# Mutating an antibody Fv against the phosphocarrier protein HPr

Target, HPr: MSEANGQPLVRELPILNKKGLHARASAKFVQTVENFPDAEVKVTRNGETVHGSSIMGLMMLSAGIGSSITVETSGAQAAEAMAAIEALLADRFHEEE

Starting Fv: VH: QVKLVQSGAEVKKPGASVKVSCKASGYNFDIYEIAWVRQAPGQGLEWIGEILPLFEDTNYAQKFQGRATMTADTSTSTVYMELSSLRSEDTAVYYCARIKVPYPRLDVWGQGTTVTVSS VL: DIQMTQSPSSLSASVGDRVTITCQASQDISSYLNWYQQKPGKAPKLLIYYANKLQSGVPSRFSGSGSGTDYTFTISSLQPEDIATYYCQQSKKSVWTFGGGTKVEIK

Co-folded model of the target and the binder:
């Protein structure tokens, strides 16, 4: 297996939607992660790290508007996964506010 | 192979209700929103609403608020759309479709269910 | 609601012709615009999303462009199997809305 894409990417991403990582937003996050089966995604806030595929984990981070989360992606699709996650958060999880 | 399979055609009288099913397979049913869209004969596409199955979290177009009810059964991976107080103008093909993100779009569609409302 | 104005409502073209369809939103939709193909008696099929991204499995003769309120869908070389009605749809703001459709025929 190639080692060319084994370096993790880490980004601090702001929470821009009014409701933060509530149920619908967390479901969209997990759905986005699932598009990249060759990427592993971890999300950290206030010292707590959860798997990016865990809706309950994401919700328990309690990330509200104005806070941020640290996203780490690794594996063959790390760059694609990070780009997709950035797009989702930048558009406020496709919520109007 | 993501797939949405809908229930069969329905013929209803004005004032009745209809309940259309949409059975999903090949993906994580709980976390993808399902949209409902209809198409009257010879007409374009009209949004009805969407549901997130995991929590039965729904959103309806204003035109259908109070008449449309969406539910989900996670044990059978099936969503339902019920339309009440039917009128002749509700005659249409009703589609379910999966909402894919990021960049929201309807990436997989059911085959459609014809609902005919006639007196 | 965001109104989507699609033109023309119908067109006829020859096999091999370049076909262009336009879609205008009543407000900025920031490239959250999708294109669907619907053949007679069939469900719609996604072709293009986010203005210019090609859905997996869709032939490269289909493309999209535009930004803001103005969007364009192009078939670079029309094929017989492209006889269909094409719809644009904005996904920026709930309620999601569709254009009126463009019926494409072979002359």
């Amino acid at each position: 297996m190639s080692e060319a894409n084994g370096q993790p990417l880490v980004r601090e991403l702001p929470i821009l939607n009014k409701k933060g990582l509530h149920a619908r937003a967390s479901a969209k996050f997990v759905q986005t992660v699932e598009n990249f089966p060759d990427a592993e995604v971890k999300v950290t806030r206030n010292g707590e790290t959860v798997h990016g595929s865990s809706i309950m984990g994401l919700m328990m981070l309690s990330a509200g508007i104005g806070s941020s989360i640290t996203v780490e992606t690794s594996g063959a699709q790390a760059a694609e996964a990070m780009a997709a996650i950035e797009a989702l958060l930048a558009d406020r999880f496709h919520e109007e506010e | 192979q993501v797939k949405l399979v809908q229930s069969g055609a329905e013929v209803k009288k004005p004032g009745a209700s209809v309940k259309v099913s949409c059975k999903a397979s090949g993906y994580n049913f709980d976390i993808y929103e399902i949209a409902w869209v209809r198409q009257a004969p010879g007409q374009g596409l009209e949004w009805i609403g969407e549901i997130l199955p995991l929590f039965e979290d729904t959103n309806y177009a204003q035109k259908f608020q109070g008449r449309a009810t969406m539910t989900a059964d996670t044990s059978t991976s099936t969503v339902y759309m019920e339309l009440s107080s039917l009128r002749s103008e509700d005659t249409a093909v009703y589609y379910c479709a999966r909402i894919k993100v990021p960049y929201p779009r309807l990436d997989v569609w059911g085959q459609g269910t014809t609902v005919t409302v006639s007196s | 609601d965001i109104q989507m104005t699609q033109s023309p409502s119908s067109l006829s073209a020859s096999v091999g012709d370049r076909v262009t369809i336009t879609c205008q939103a009543s407000q900025d939709i920031s490239s959250y615009l999708n294109w669907y193909q619907q053949k007679p008696g069939k469900a719609p099929k996604l072709l293009i999303y986010y203005a210019n991204k090609l859905q997996s499995g869709v032939p490269s003769r289909f493309s999209g462009s535009g930004s803001g309120t103005d969007y364009t869908f192009t078939i670079s070389s029309l094929q017989p199997e492209d006889i269909a009605t094409y719809y644009c749809q904005q996904s920026k703001k709930s309620v999601w809305t569709f254009g009126g459709g463009t019926k494409v025929e072979i002359k």

The site is mostly helical. The VH loops meet HPr from A23 to N35, with CDR-H3 reaching across to A84, A87 and H94, while VL meets D91 and E96. Residues labelled VH or VL belong to the antibody, numbered sequentially along each chain; unlabelled residues belong to HPr. All structures and binding effects are computed, not measured. Each mutant is built on the running best and compared with it.

## VH F55Y + P102A

This mutant's predicted affinity for HPr decreases. VH Y55 still rests on A23, and VH A102 on T32 and A84, but neighbouring VH Y103 loses A87 and VL S94 loses its backbone hydrogen bond to E96. The hydrogen bond to E34 passes from VH N28 to VH Y32. Neither mutation can be singled out.

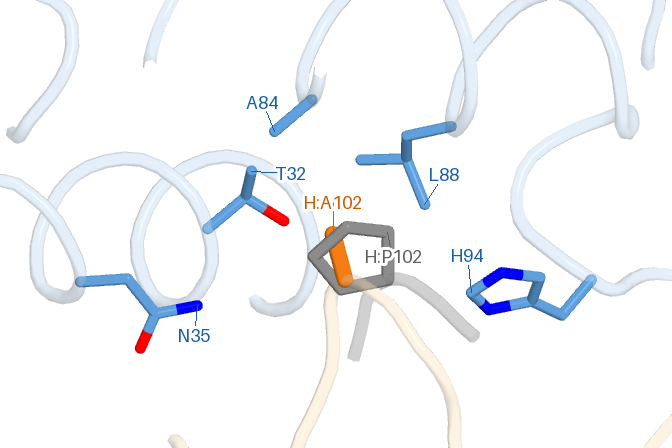
VH P102A near T32, A84 and L88, with the old side chain gray, the new one orange and HPr residues blue. Dashes in these pictures mark polar contacts in a single prediction; only those that persist from model to model count as bonds in the text.

## VH D57F

For VH D57F, predicted affinity improves, and it becomes the running best. This CDR-H2 position gives up a salt bridge and a backbone hydrogen bond to R24, and the ring lies against both A23 and R24. Arginine has a long aliphatic stem, and covering it may be worth more than a second salt bridge alongside that of VH E33.

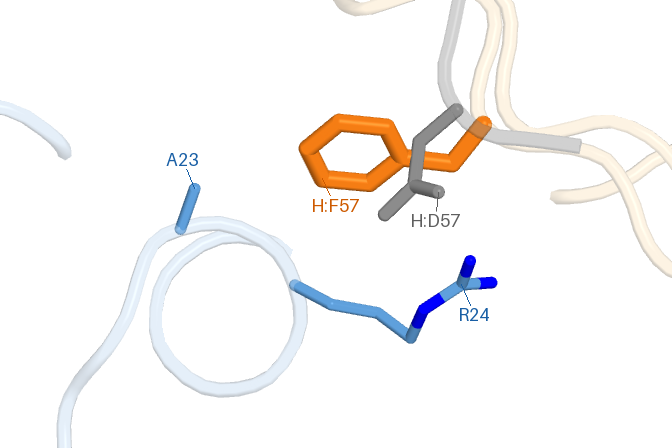
VH D57F beside A23 and R24.

## VH L52I

VH L52I is predicted to fall far short of the running best. The CDR-H2 leucine sits against R24, whereas isoleucine only grazes R24 and A27. Branching closer to the backbone probably leaves the same bulk poorly placed.

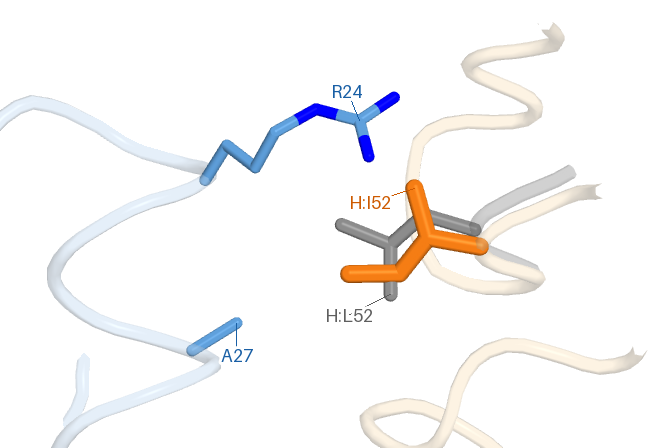
VH L52I beside R24 and A27.

## VH N28M + V101I

The mutant's computed affinity decreases sharply. VH M28 touches E34 but cannot replace the asparagine's hydrogen bond. VH I101 keeps the valine's contacts with K28, Q31, N35 and H94, yet VH P102 loses L88 and VL K93 loses E96. The lost hydrogen bond, crowding in CDR-H3 or both could be responsible.

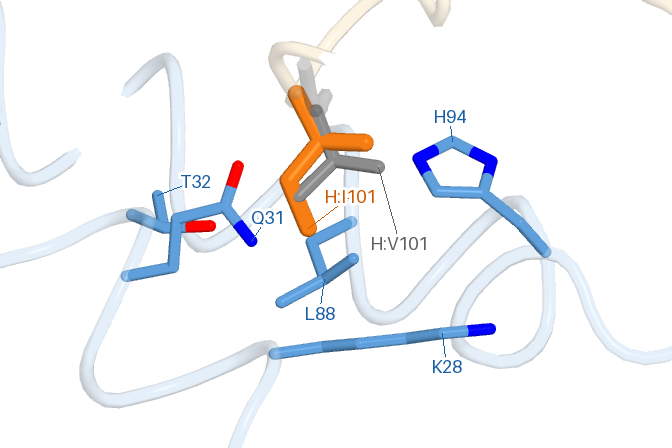
VH V101I among K28, Q31, T32, L88 and H94.

## VL Y32D

For VL Y32D, modelled affinity declines. The CDR-L1 tyrosine lies against D91 and hydrogen-bonds to it. Aspartate instead puts one negative charge near another, and the salt bridge from VL K92 to D91 disappears. Repulsion is the likely cause.

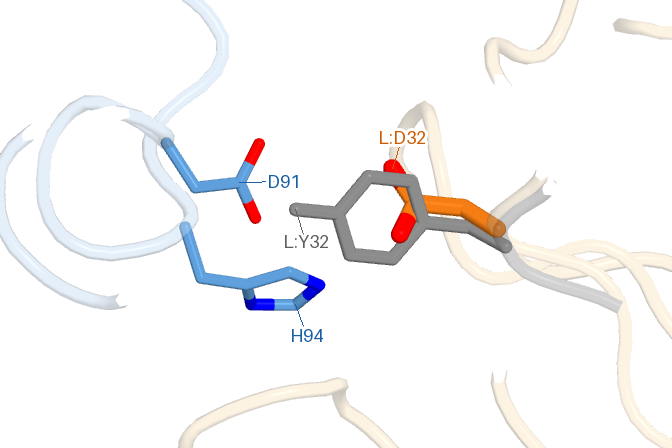
VL Y32D near D91 and H94.

## VH K100T

VH K100T underperforms the running best in the prediction. Both residues make only marginal contact with Q31 and N35, and VH P102 even gains a contact with A87. The contacts do not explain the decline.

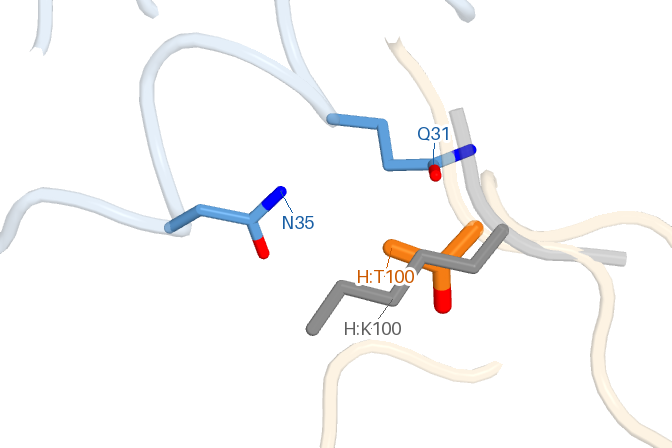
VH K100T near Q31 and N35.

## VH Y103A

This mutant's predicted affinity drops steeply. Removing the ring uncovers A87, while VH P102 loses A84 and L88 and VH V101 loses its backbone hydrogen bond to N35. A new backbone bond from VH A103 to H94 and a VH L54 contact with I55 do not compensate. The tyrosine seems to help seat the whole CDR-H3 tip.

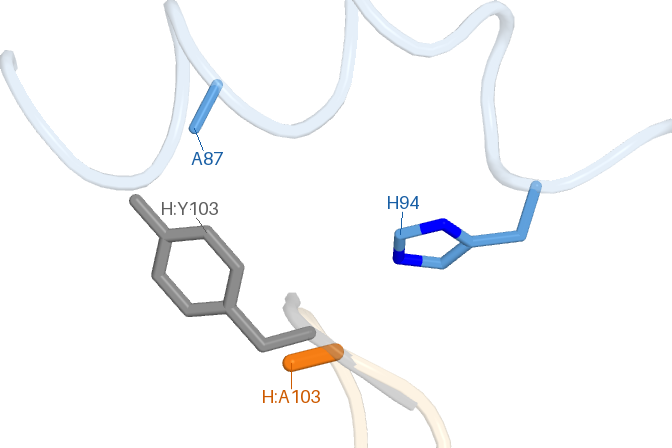
VH Y103A near A87 and H94.

## VH L54M + F57Q

With this pair, computed affinity declines. VH M54 makes fuller contact with I55, which VH I31 and F55 now also reach. VH Q57 hydrogen-bonds to R24 through the backbone but lacks the ring's packing on A23 and R24, and VH P102 loses L88. The lost nonpolar contact may outweigh the gains, though the mutations are not separated.

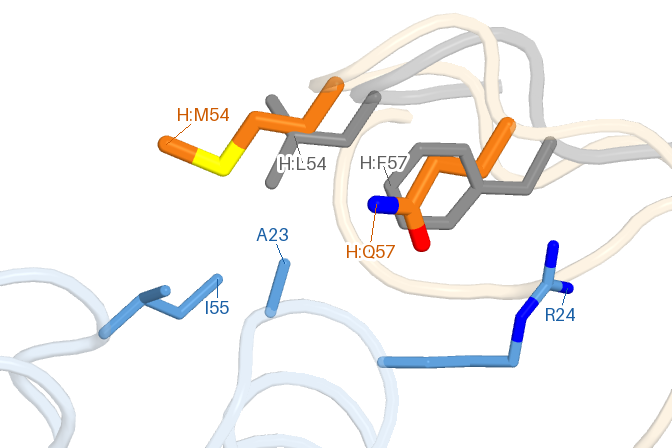
VH F57Q + L54M near A23, R24 and I55.

## VH P102R

VH P102R is predicted to bind far less well than the running best. The proline nestles against T32, A84 and L88; with arginine, the complex cannot be modelled reliably. A long, charged side chain plausibly fits this largely nonpolar spot badly, and proline's restraint on the loop is also gone.

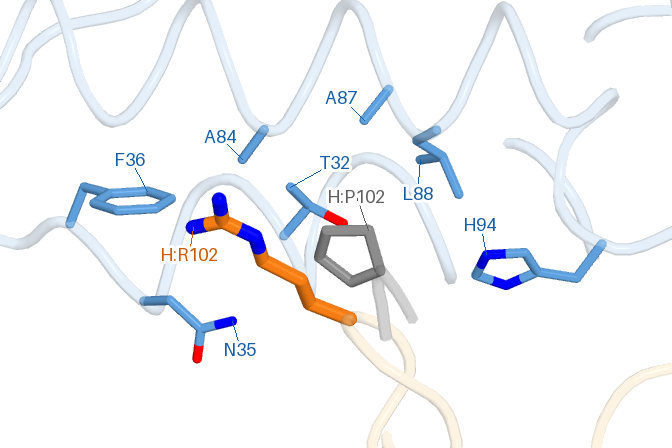
VH P102R among T32, N35, F36, A84, A87, L88 and H94.

## VL Y32K + S94E

The mutant's predicted affinity increases, making it the running best. VL K32 forms a salt bridge with D91 as VL K92 loses its own. VL E94 keeps the backbone hydrogen bond to E96, and VL K93 loses contact there. A benefit from lysine would fit the earlier aspartate result, but neither mutation is tested alone.

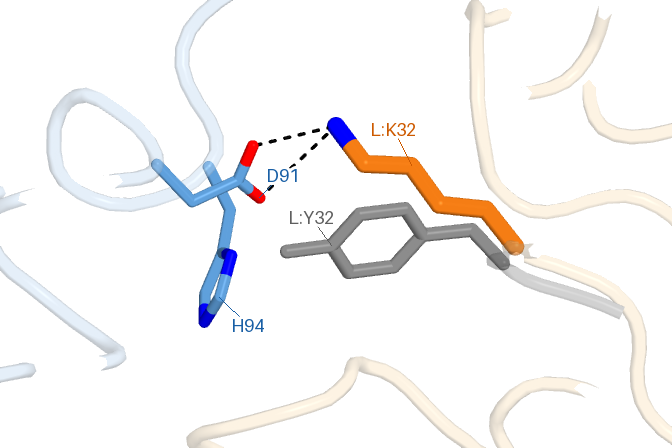
VL Y32K near D91 and H94.

## VH P102A + P104V

For this mutant, modelled affinity declines sharply. The two prolines contact T32, A84, L88 and H94, and without them the binding arrangement is uncertain. Losing both may leave CDR-H3 too flexible, although their separate contributions are unknown.

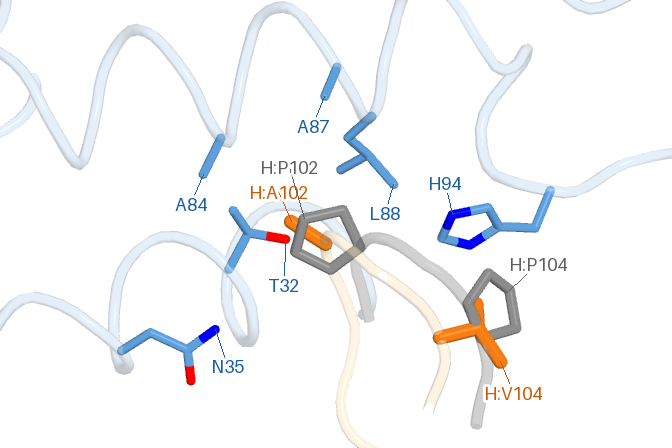
VH P102A + P104V near T32, N35, A84, A87, L88 and H94.

## VH F57L

VH F57L is predicted to trail the running best. Leucine keeps contact with R24 and adds a backbone hydrogen bond to it, but no longer covers A23. VH L54 gains I55 and VL K93 regains E96, while VH P102 loses L88. In this background, the ring's broader reach appears preferable.

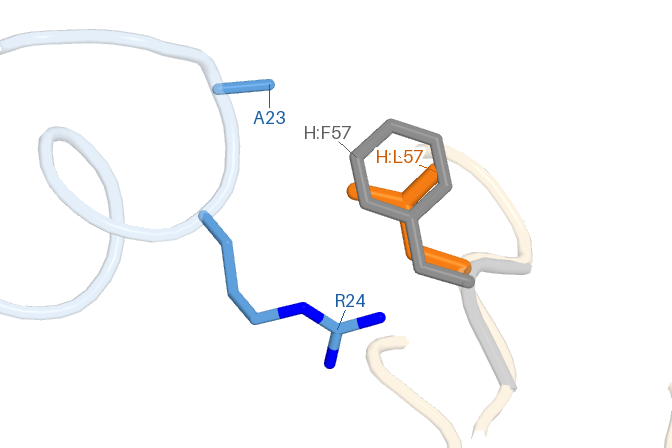
VH F57L beside A23 and R24.

## VL S30Y

This mutant's predicted affinity is essentially maintained, and the running best is unchanged. Neither serine nor tyrosine at this CDR-L1 position touches HPr consistently, so the added bulk apparently has nothing to act on.

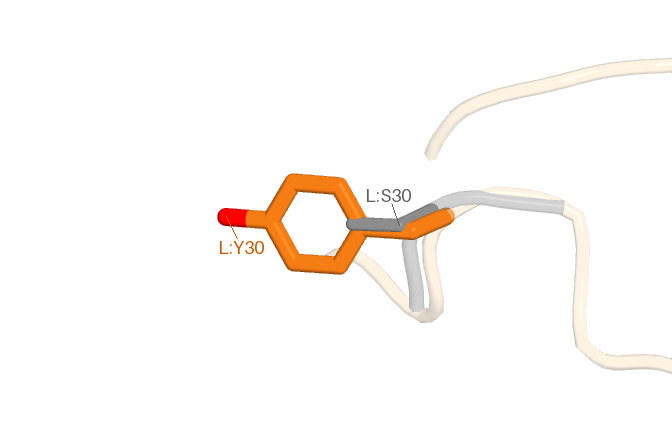
VL S30Y, with no HPr residue close enough to be drawn.

## VH P102L + VL E94H

With these mutations, computed affinity falls heavily. VH L102 contacts N35 and F36 in place of T32, A84 and L88, and VH V101 loses H94 and its backbone bond to N35. VL H94 only brushes E96, without the earlier hydrogen bond. New bonds from VH Y32 to E34 and VH K100 to N35 do not make up the difference. A displaced CDR-H3 is a plausible cause, but the VL mutation may contribute.

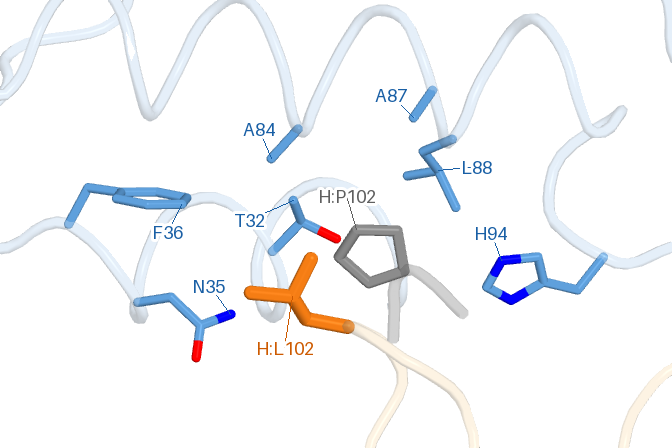
VH P102L among T32, N35, F36, A84, A87, L88 and H94.

## VH I31V + F57L

This pair is predicted to outperform the running best and replaces it. In CDR-H1, VH V31 keeps the contacts with V30 and Q31, including the backbone hydrogen bond, and adds A27. VH L57 engages R24 as before, while VH N28 now packs against E34 and VH L54 against I55. Since VH F57L alone is unfavorable on the same parent, the gain traces to VH I31V, at least alongside leucine. The smaller side chain may let the loop settle closer to the helix.

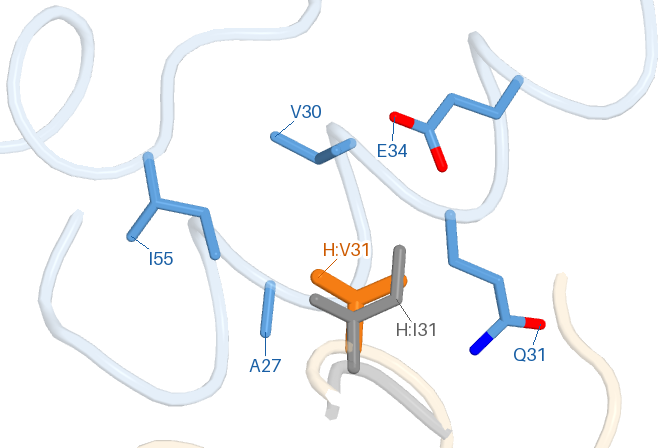
VH I31V near A27, V30, Q31, E34 and I55.

## VH V31S + E33Q

The mutant's predicted affinity decreases greatly. VH S31 keeps V30 and Q31 and gains a hydrogen bond to E34, but loses A27. VH Q33 reduces the salt bridge with R24 to a hydrogen bond, leaving the arginine without an acidic partner on the antibody. Either change could account for the loss.

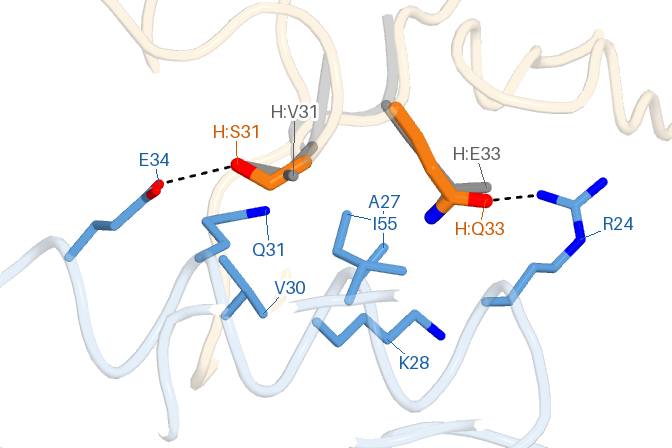
VH V31S + E33Q near R24, A27, K28, V30, Q31, E34 and I55.

## The resulting design

The best design overall carries VH I31V + D57L and VL Y32K + S94E. It is predicted to bind far better than the starting Fv, with a confidently modelled interface.

Final Fv: VH: QVKLVQSGAEVKKPGASVKVSCKASGYNFDVYEIAWVRQAPGQGLEWIGEILPLFELTNYAQKFQGRATMTADTSTSTVYMELSSLRSEDTAVYYCARIKVPYPRLDVWGQGTTVTVSS VL: DIQMTQSPSSLSASVGDRVTITCQASQDISSKLNWYQQKPGKAPKLLIYYANKLQSGVPSRFSGSGSGTDYTFTISSLQPEDIATYYCQQSKKEVWTFGGGTKVEIK

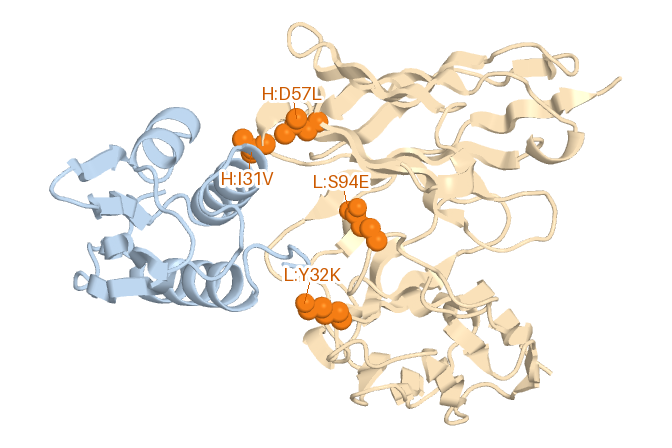
The final complex, with HPr pale blue, the Fv pale orange and side chains that differ from the start as orange spheres.

## What HPr wants from a binder

The predictions favor a CDR-H3 tip that keeps its shape: VH P102 against T32, A84 and L88, and VH Y103 over A87, flanked by VH V101 and P104 at H94. Every mutant that replaces VH P102 fares worse, though only arginine is tested alone. VH K100 is also preferred to threonine.

Around R24, they favor nonpolar packing from VH L52 and from phenylalanine or leucine at VH 57; phenylalanine is ahead when paired with VH I31 and untested with valine. A compact nonpolar residue at VH 31 suits A27, V30 and Q31. The salt bridge from VH E33 to R24 and the hydrogen bond from VH N28 to E34 look worth keeping, although both are changed only in double mutants.

At the acidic end of the site, the best design pairs VL K32 with D91, while VL 94 binds E96 through the backbone. The predictions argue against an acid facing D91, isoleucine at VH 52, removal of the VH Y103 ring, and a large or charged residue at VH 102.